A tryptophan, set in a loop just after a proline and two glycines, marked one end of the site on this type 1 fimbrial protein from an unclassified Acinetobacter. The binder was a nanobody. Every structure and binding outcome described here was predicted by computation, not measured.

Target sequence: MAQNIAFKGIHLSPISATDLDESDKTLLINKATGASVKHPVFIQISTPGGWNIVDLSAPWDTQARSIVYGTSNVARVGFRVSYFSKTGIVDAQDATARVNYTLHYN

Starting nanobody: QVQLVESGGGLVQAGGSLRLSCAASRSVSNLVVMGWYRQAPGKQRELVADIFFNGITDYADSVKGRFTIARDNAKNTAYLQMNSLKPEDTAVYYCNAILDGRDPIYLWGQGTQVTVSS

A model of the two together, with the target as the first chain:
């Protein structure tokens, strides 16, 4: 008899400790070669409306929930990706960041 | 507390058009996705089209090029324009909305019958 398995969402985590800002674990460090040293932009992930910012150091149980929707055959998960400036100044720069994801089921 | 009010269904001949509307019963700032699903007798409910608050859309392959989804964020309303209707489009169409929050809230309309005759 088959178990009833339901997709619950996506857990986001850093690929390495150096991908996250030391003091703010909602901020992915810009790894682009052309990143500004003086005024770096950070990359921040939130739920699609921007209401819940993802703490990338949080375990699945406490991390902000992704939106899950779709049919029995197709699940969709929504996130928003935003730039963040600690200094309030944004120099021209390339922006690149990476994050690991894990699918969670009941 | 927030409800979806649907309208626009009915009976139409093949090749005809219908426009479905779905409005949130009150203004909500966190309404991030609106869309339609449909279910024909004996079939599973399937996604027809959805639209994000920023205008990004997705469509089932079976309706691409014939159906167009749009939303008016100021009115918390989505519209589904259904052109070139086929008998295979006959189904109950359910409006869906997703509210962003600490935990997402999923809202469903009561369903609107669309019947396409040959």
């Amino acid at each position: 008899m088959a178990q009833n398995i339901a997709f619950k969402g996506i857990h986001l985590s850093p690929i390495s400790a150096t991908d996250l800002d030391e003091s703010d674990k909602t901020l992915l460090i810009n790894k682009a070669t052309g990143a500004s040293v003086k005024h770096p932009v950070f990359i921040q992930i939130s739920t699609p409306g921007g209401w819940n910012i993802v703490d990338l150091s949080a375990p699945w149980d406490t991390q902000a929930r992704s939106i899950v929707y779709g049919t029995s055959n197709v699940a969709r998960v929504g996130f928003r990706v935003s730039y963040f400036s600690k200094t309030g100044i944004v120099d021209a720069q390339d922006a690149t960041a990476r994050v690991n994801y894990t699918l969670h089921y009941n | 507390q927030v409800q979806l009010v649907e309208s626009g269904g009915g009976l139409v001949q093949a090749g005809g058009s219908l426009r479905l509307s779905c409005a949130a019963s009150r203004s909500v700032s966190n309404l991030v996705v609106m869309g339609w699903y449909r279910q024909a007798p004996g079939k599973q409910r399937e996604l027809v089209a959805d639209i994000f608050f920023n205008g990004i859309t997705d469509y089932a392959d079976s309706v691409k090029g014939r159906f167009t989804i749009a939303r008016d964020n100021a009115k918390n309303t989505a519209y589904l324009q259904m052109n070139s209707l086929k008998p295979e489009d006959t189904a109950v169409y359910y409006c869906n909305a997703i509210l962003d929050g600490r935990d997402p809230i999923y809202l469903w309309g009561q369903g609107t019958q669309v019947t396409v005759s040959s």

Numbering runs sequentially along each chain, without an antibody scheme. Initially, the nanobody's CDR3 lay against the target's Thr47 to Asn52 loop and Ile67, while CDR2 reached the target's Tyr69 and Arg76. Mutations always refer to the nanobody, and each design was compared with the template, the best sequence so far.

## Design 1: positions 31, 98 and 103

L31I, I98V and D103E left predicted affinity about the same, and the template was kept. Leu31 had made no steady contact, Ile98 had packed on target Ile67 and Tyr69, and Asp103 had paired with target Arg65. The variant could not be placed confidently, so its contacts were unknown.

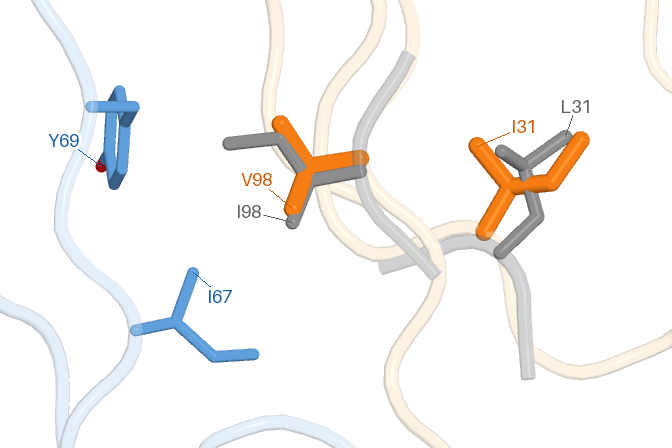
I98V and L31I with target Ile67 and Tyr69; close-ups show old side chains in gray, new ones in orange and target residues in blue. Dashes in these pictures mark polar contacts in a single prediction; the text counts only contacts that most of the models share.

## Design 2: positions 52, 100 and 106

F52Y, D100Y and Y106F were predicted to impair binding, with no reliable pose. Asp100 had hydrogen-bonded to target Thr47 and the backbone of Gly49 and Gly50, where a bulky ring may fit poorly. The contacts of Phe52 and Tyr106 with target Tyr69 and Val68, respectively, were also at stake.

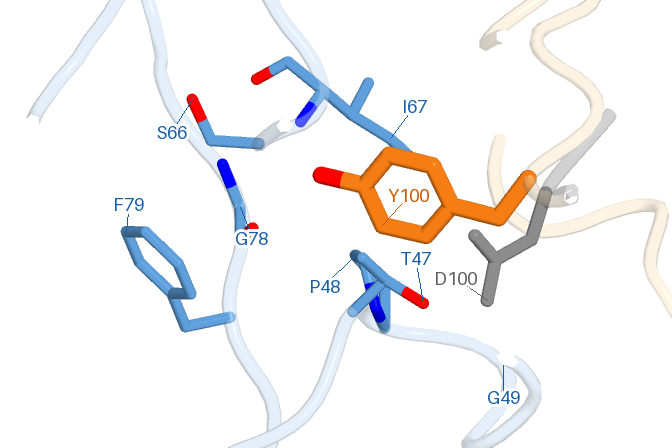
D100Y laid onto the earlier pose, with target Thr47, Pro48, Gly49 and Ile67.

## Design 3: positions 29, 52 and 100

With S29P, F52S and D100Q, predicted affinity was lower and the placement uncertain. Ser29 had only grazed target Trp51. Losing the Phe52 ring beside target Tyr69, or the charge at 100, seemed a likelier cause.

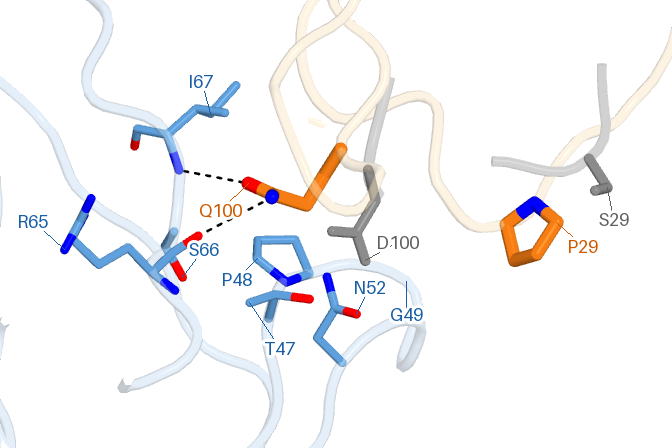
D100Q and S29P with target Thr47, Pro48, Gly49 and Ile67.

## Design 4: positions 29, 98 and 101

S29Y, I98L and G101P made the nanobody less likely to bind, by the model. Gly101 had hydrogen-bonded through its backbone to target Asn52, and proline both restricts the backbone and lacks an amide hydrogen. Without a dependable pose, that explanation remained conjecture.

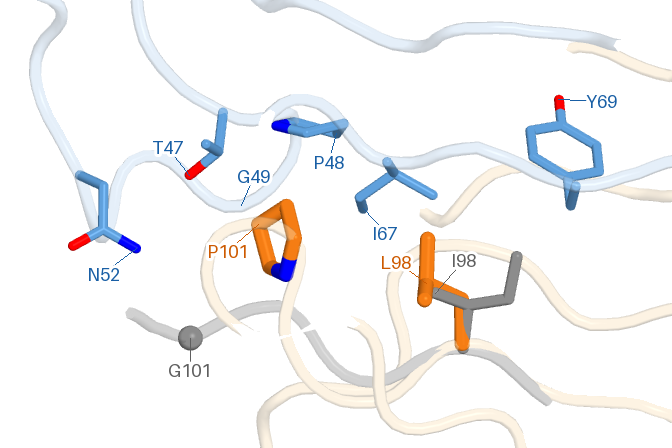
G101P and I98L laid onto the earlier pose, with target Asn52, Ile67 and Tyr69.

## Design 5: positions 58 and 101

After D58P and G101R, the modelled interface deteriorated and no convincing pose emerged. Proline could not keep the Asp58 salt bridge to target Arg76, and arginine added bulk beside target Asn52. Their effects could not be separated.

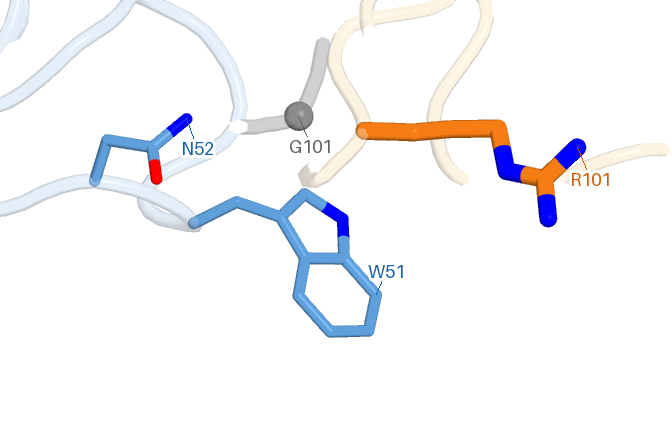
G101R with target Trp51 and Asn52.

## Design 6: positions 50, 100 and 104

D50L, D100S and P104G lowered predicted affinity and left the complex poorly defined. Asp50 had made little contact. Serine may have been too short for the target loop that Asp100 held, while glycine removed the ring that had rested on target Ile67.

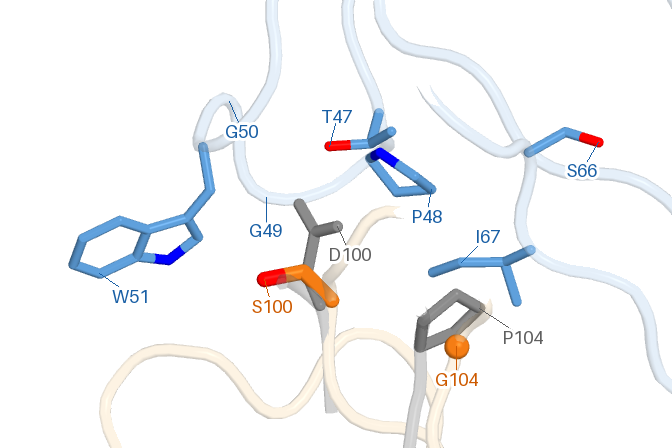
D100S and P104G laid onto the earlier pose, with target Thr47 to Trp51 and Ile67.

## Design 7: positions 52, 100 and 106

F52Y, D100E and Y106W were predicted to impair binding. Glutamate preserved the charge facing target Thr47, while the aromatics at target Tyr69 and Val68 both grew. No trustworthy pose showed which change mattered.

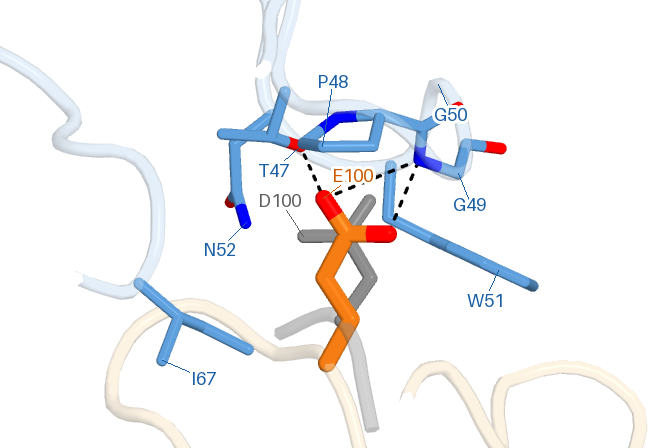
D100E with target Thr47 to Asn52 and Ile67.

## Design 8: positions 32, 98 and 101

The design carrying V32R, I98F and G101I was less likely to bind, by the model, and its position was unresolved. Val32 had packed on target Pro48, and Ile98 on target Ile67 and Tyr69. Larger side chains may have crowded these nonpolar contacts.

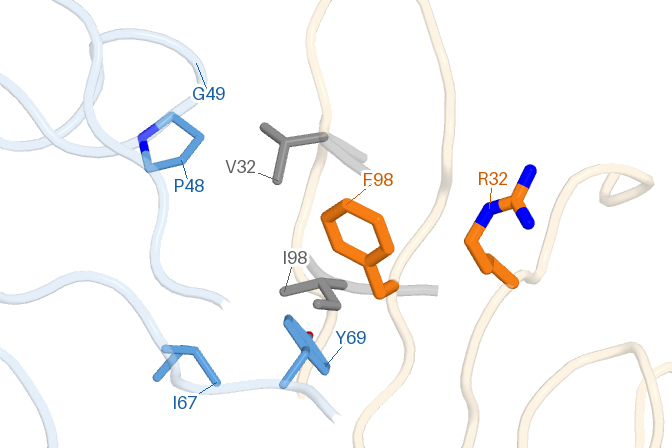
I98F and V32R with target Pro48, Gly49, Ile67 and Tyr69.

## Design 9: positions 58, 100 and 104

With D58P, D100E and P104Y, predicted affinity was far higher, and this became the template. Glu100 kept the hydrogen bonds to target Thr47, Gly49 and Gly50 and added the Trp51 backbone, suggesting that a longer acid suited this loop. Where proline had touched only target Ile67, Tyr104 also packed on Pro48 and Ser66 and bonded to the backbone of Arg65 and Ile67. Pro58 packed on target Arg76 in place of the salt bridge, and Asp103 lost its pairing with target Arg65.

D58P and D100E had each appeared in poorer designs, so their context evidently mattered. Tyr104 was the new ingredient, but was never tested alone.

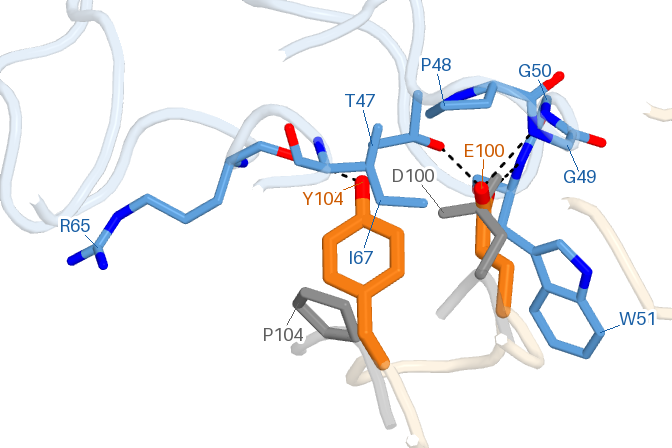
D100E and P104Y with target Thr47 to Trp51, Arg65 and Ile67.

## Design 10: positions 58, 104 and 106

P58N, Y104L and Y106F sharply lowered predicted affinity, leaving no credible pose. Both tyrosines had hydrogen-bonded to the target backbone between Arg65 and Val68, and neither replacement had a hydroxyl. Pro58's packing on target Arg76 may also have been missed.

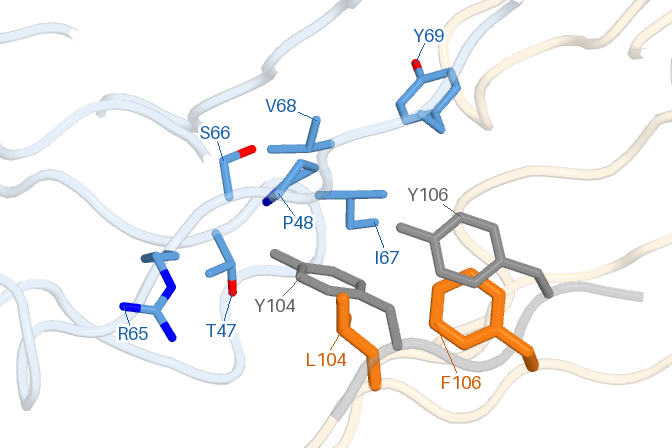
Y104L and Y106F with target Pro48 and Arg65 to Tyr69.

## Design 11: positions 59 and 106

Y59F and Y106L were predicted to impair binding severely, and the model found no firm placement. Tyr59 had merely brushed target Arg76, so suspicion fell on Tyr106 and its bond to the target's Val68 backbone.

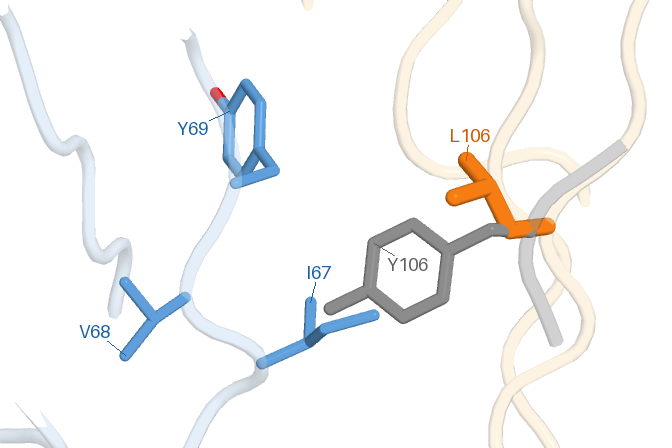
Y106L with target Ile67, Val68 and Tyr69.

## Design 12: positions 50, 53 and 56

The mutations D50Q, F53M and I56D improved the modelled interface and were carried forward. In the template, Asp50 had hydrogen-bonded to target Tyr69 and formed a salt bridge with Arg76. Asp56 took over both roles from a position that had lacked steady contact, while Gln50 bonded to the target's Gly70 backbone. Met53 stayed on target Pro48, exchanging Arg80 for Gly49. Relocating the acid plausibly helped, although framework Tyr37 lost its hold on target Gly70.

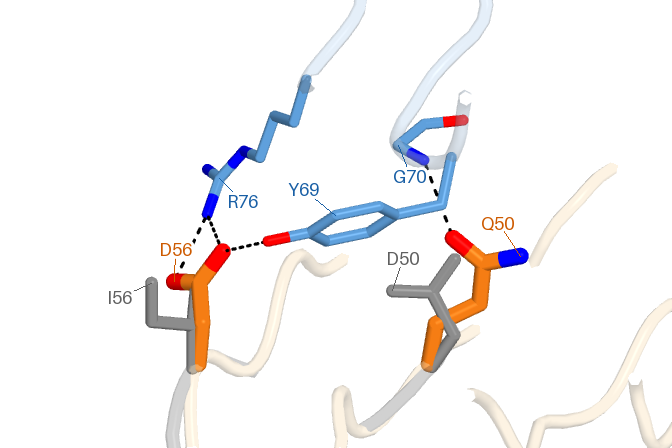
D50Q and I56D with target Tyr69, Gly70 and Arg76, the old binder laid onto the new pose.

## Design 13: positions 56, 102 and 104

Predicted affinity was much lower with D56E, R102K and Y104P, and the pose was unreliable. Arg102 had scarcely met target Trp51 and Asn52. Glutamate may have overshot target Tyr69 and Arg76, and restoring proline gave up the tyrosine that had bonded to the target's Arg65 and Ile67 backbone.

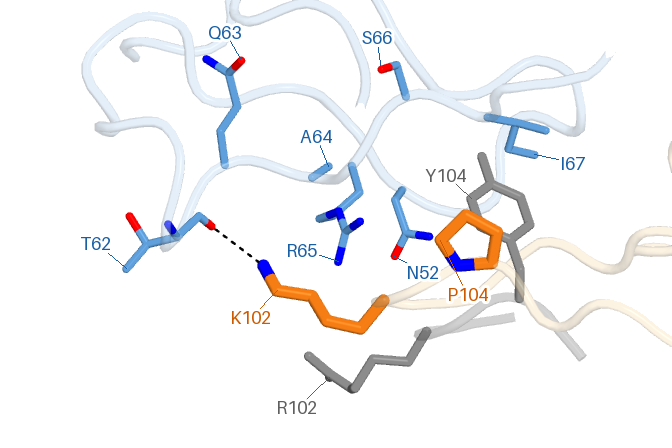
Y104P and R102K with target Asn52, Arg65, Ser66 and Ile67.

## Design 14: positions 33 and 52

V33L and F52A left the modelled interface about as good, and the template stood. Leu33 reached target Ile67 as well as Tyr69, whereas Ala52 kept Tyr69 but lost the target's Pro48 and Gly78. The gain and loss may have cancelled.

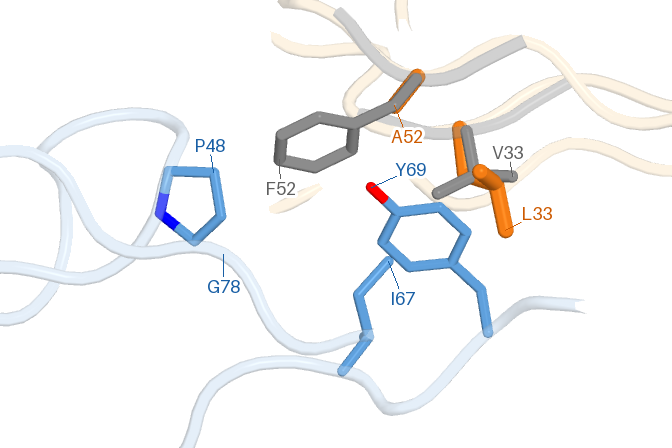
F52A and V33L with target Pro48, Ile67, Tyr69 and Gly78.

## Design 15: positions 33 and 103

V33L and D103K were predicted to improve binding, giving a new template. Leu33 again extended its packing to target Ile67, this time with Phe52 retained, although Tyr104 lost its bond to that residue's backbone. Neither Asp103 nor Lys103 made steady contact, which pointed to the leucine without excluding an effect of charge.

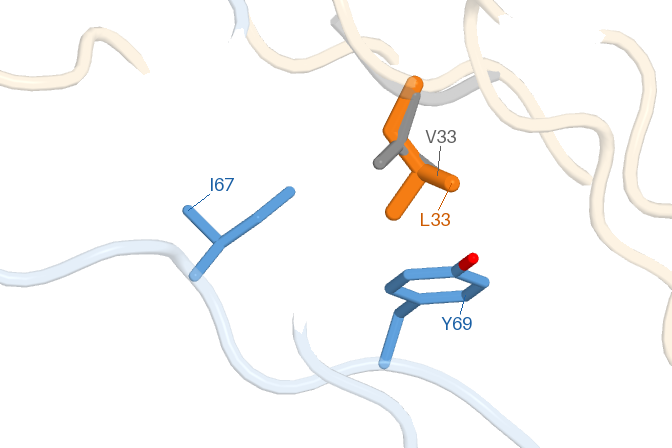
V33L with target Ile67 and Tyr69.

## Design 16: positions 52, 101 and 104

F52L, G101Y and Y104L made the nanobody far less likely to bind, by the model. Leu52 kept target Ile67 and Tyr69 but lost Pro48 and Gly78, and Tyr101 preserved the backbone bond to target Asn52. Leu104 touched only target Ile67, giving up Ser66 and the bond to the Arg65 backbone. Since even alanine had been tolerated at 52, the CDR3 mutations were the stronger suspects.

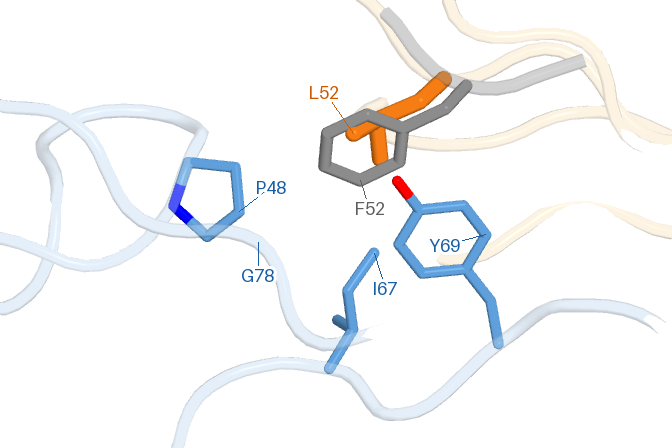
F52L with target Pro48, Ile67, Tyr69 and Gly78.

## What the target wants

Design 15 was the best overall, with a confidently modelled interface and far higher predicted affinity than the start. It carried V33L, D50Q, F53M, I56D, D58P, D100E, D103K and P104Y.

Final nanobody: QVQLVESGGGLVQAGGSLRLSCAASRSVSNLVLMGWYRQAPGKQRELVAQIFMNGDTPYADSVKGRFTIARDNAKNTAYLQMNSLKPEDTAVYYCNAILEGRKYIYLWGQGTQVTVSS

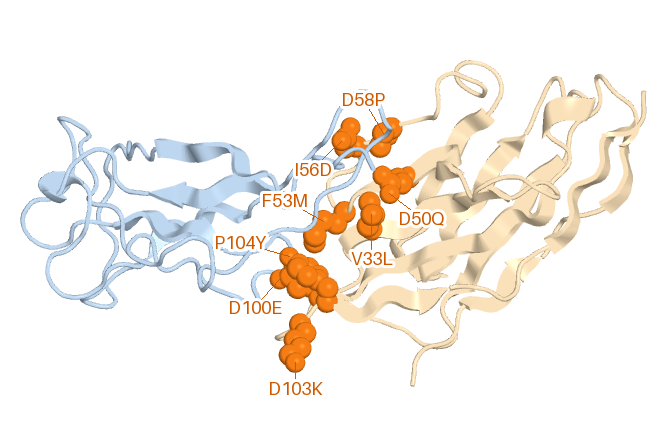
The final complex, with the target in pale blue, the binder in pale orange and side chains that differ from the start as orange spheres.

The predictions favored an acid at nanobody position 100, glutamate in the best designs, to bond with the target's Thr47 to Trp51 loop, and tyrosine at 104 against the target's Arg65 to Ile67. The target's Pro48, Ile67 and Tyr69 suited nonpolar packing from Leu33, Phe52, Met53 and Ile98. Around target Gly70 and Arg76, the preferred arrangement combined Gln50 for a backbone hydrogen bond, Asp56 for a salt bridge and Pro58 for packing.

The predictions argued against replacing the nanobody's Gly101, Tyr104 or Tyr106, or removing the acid at 100. Every such design fared worse, though each carried other mutations too.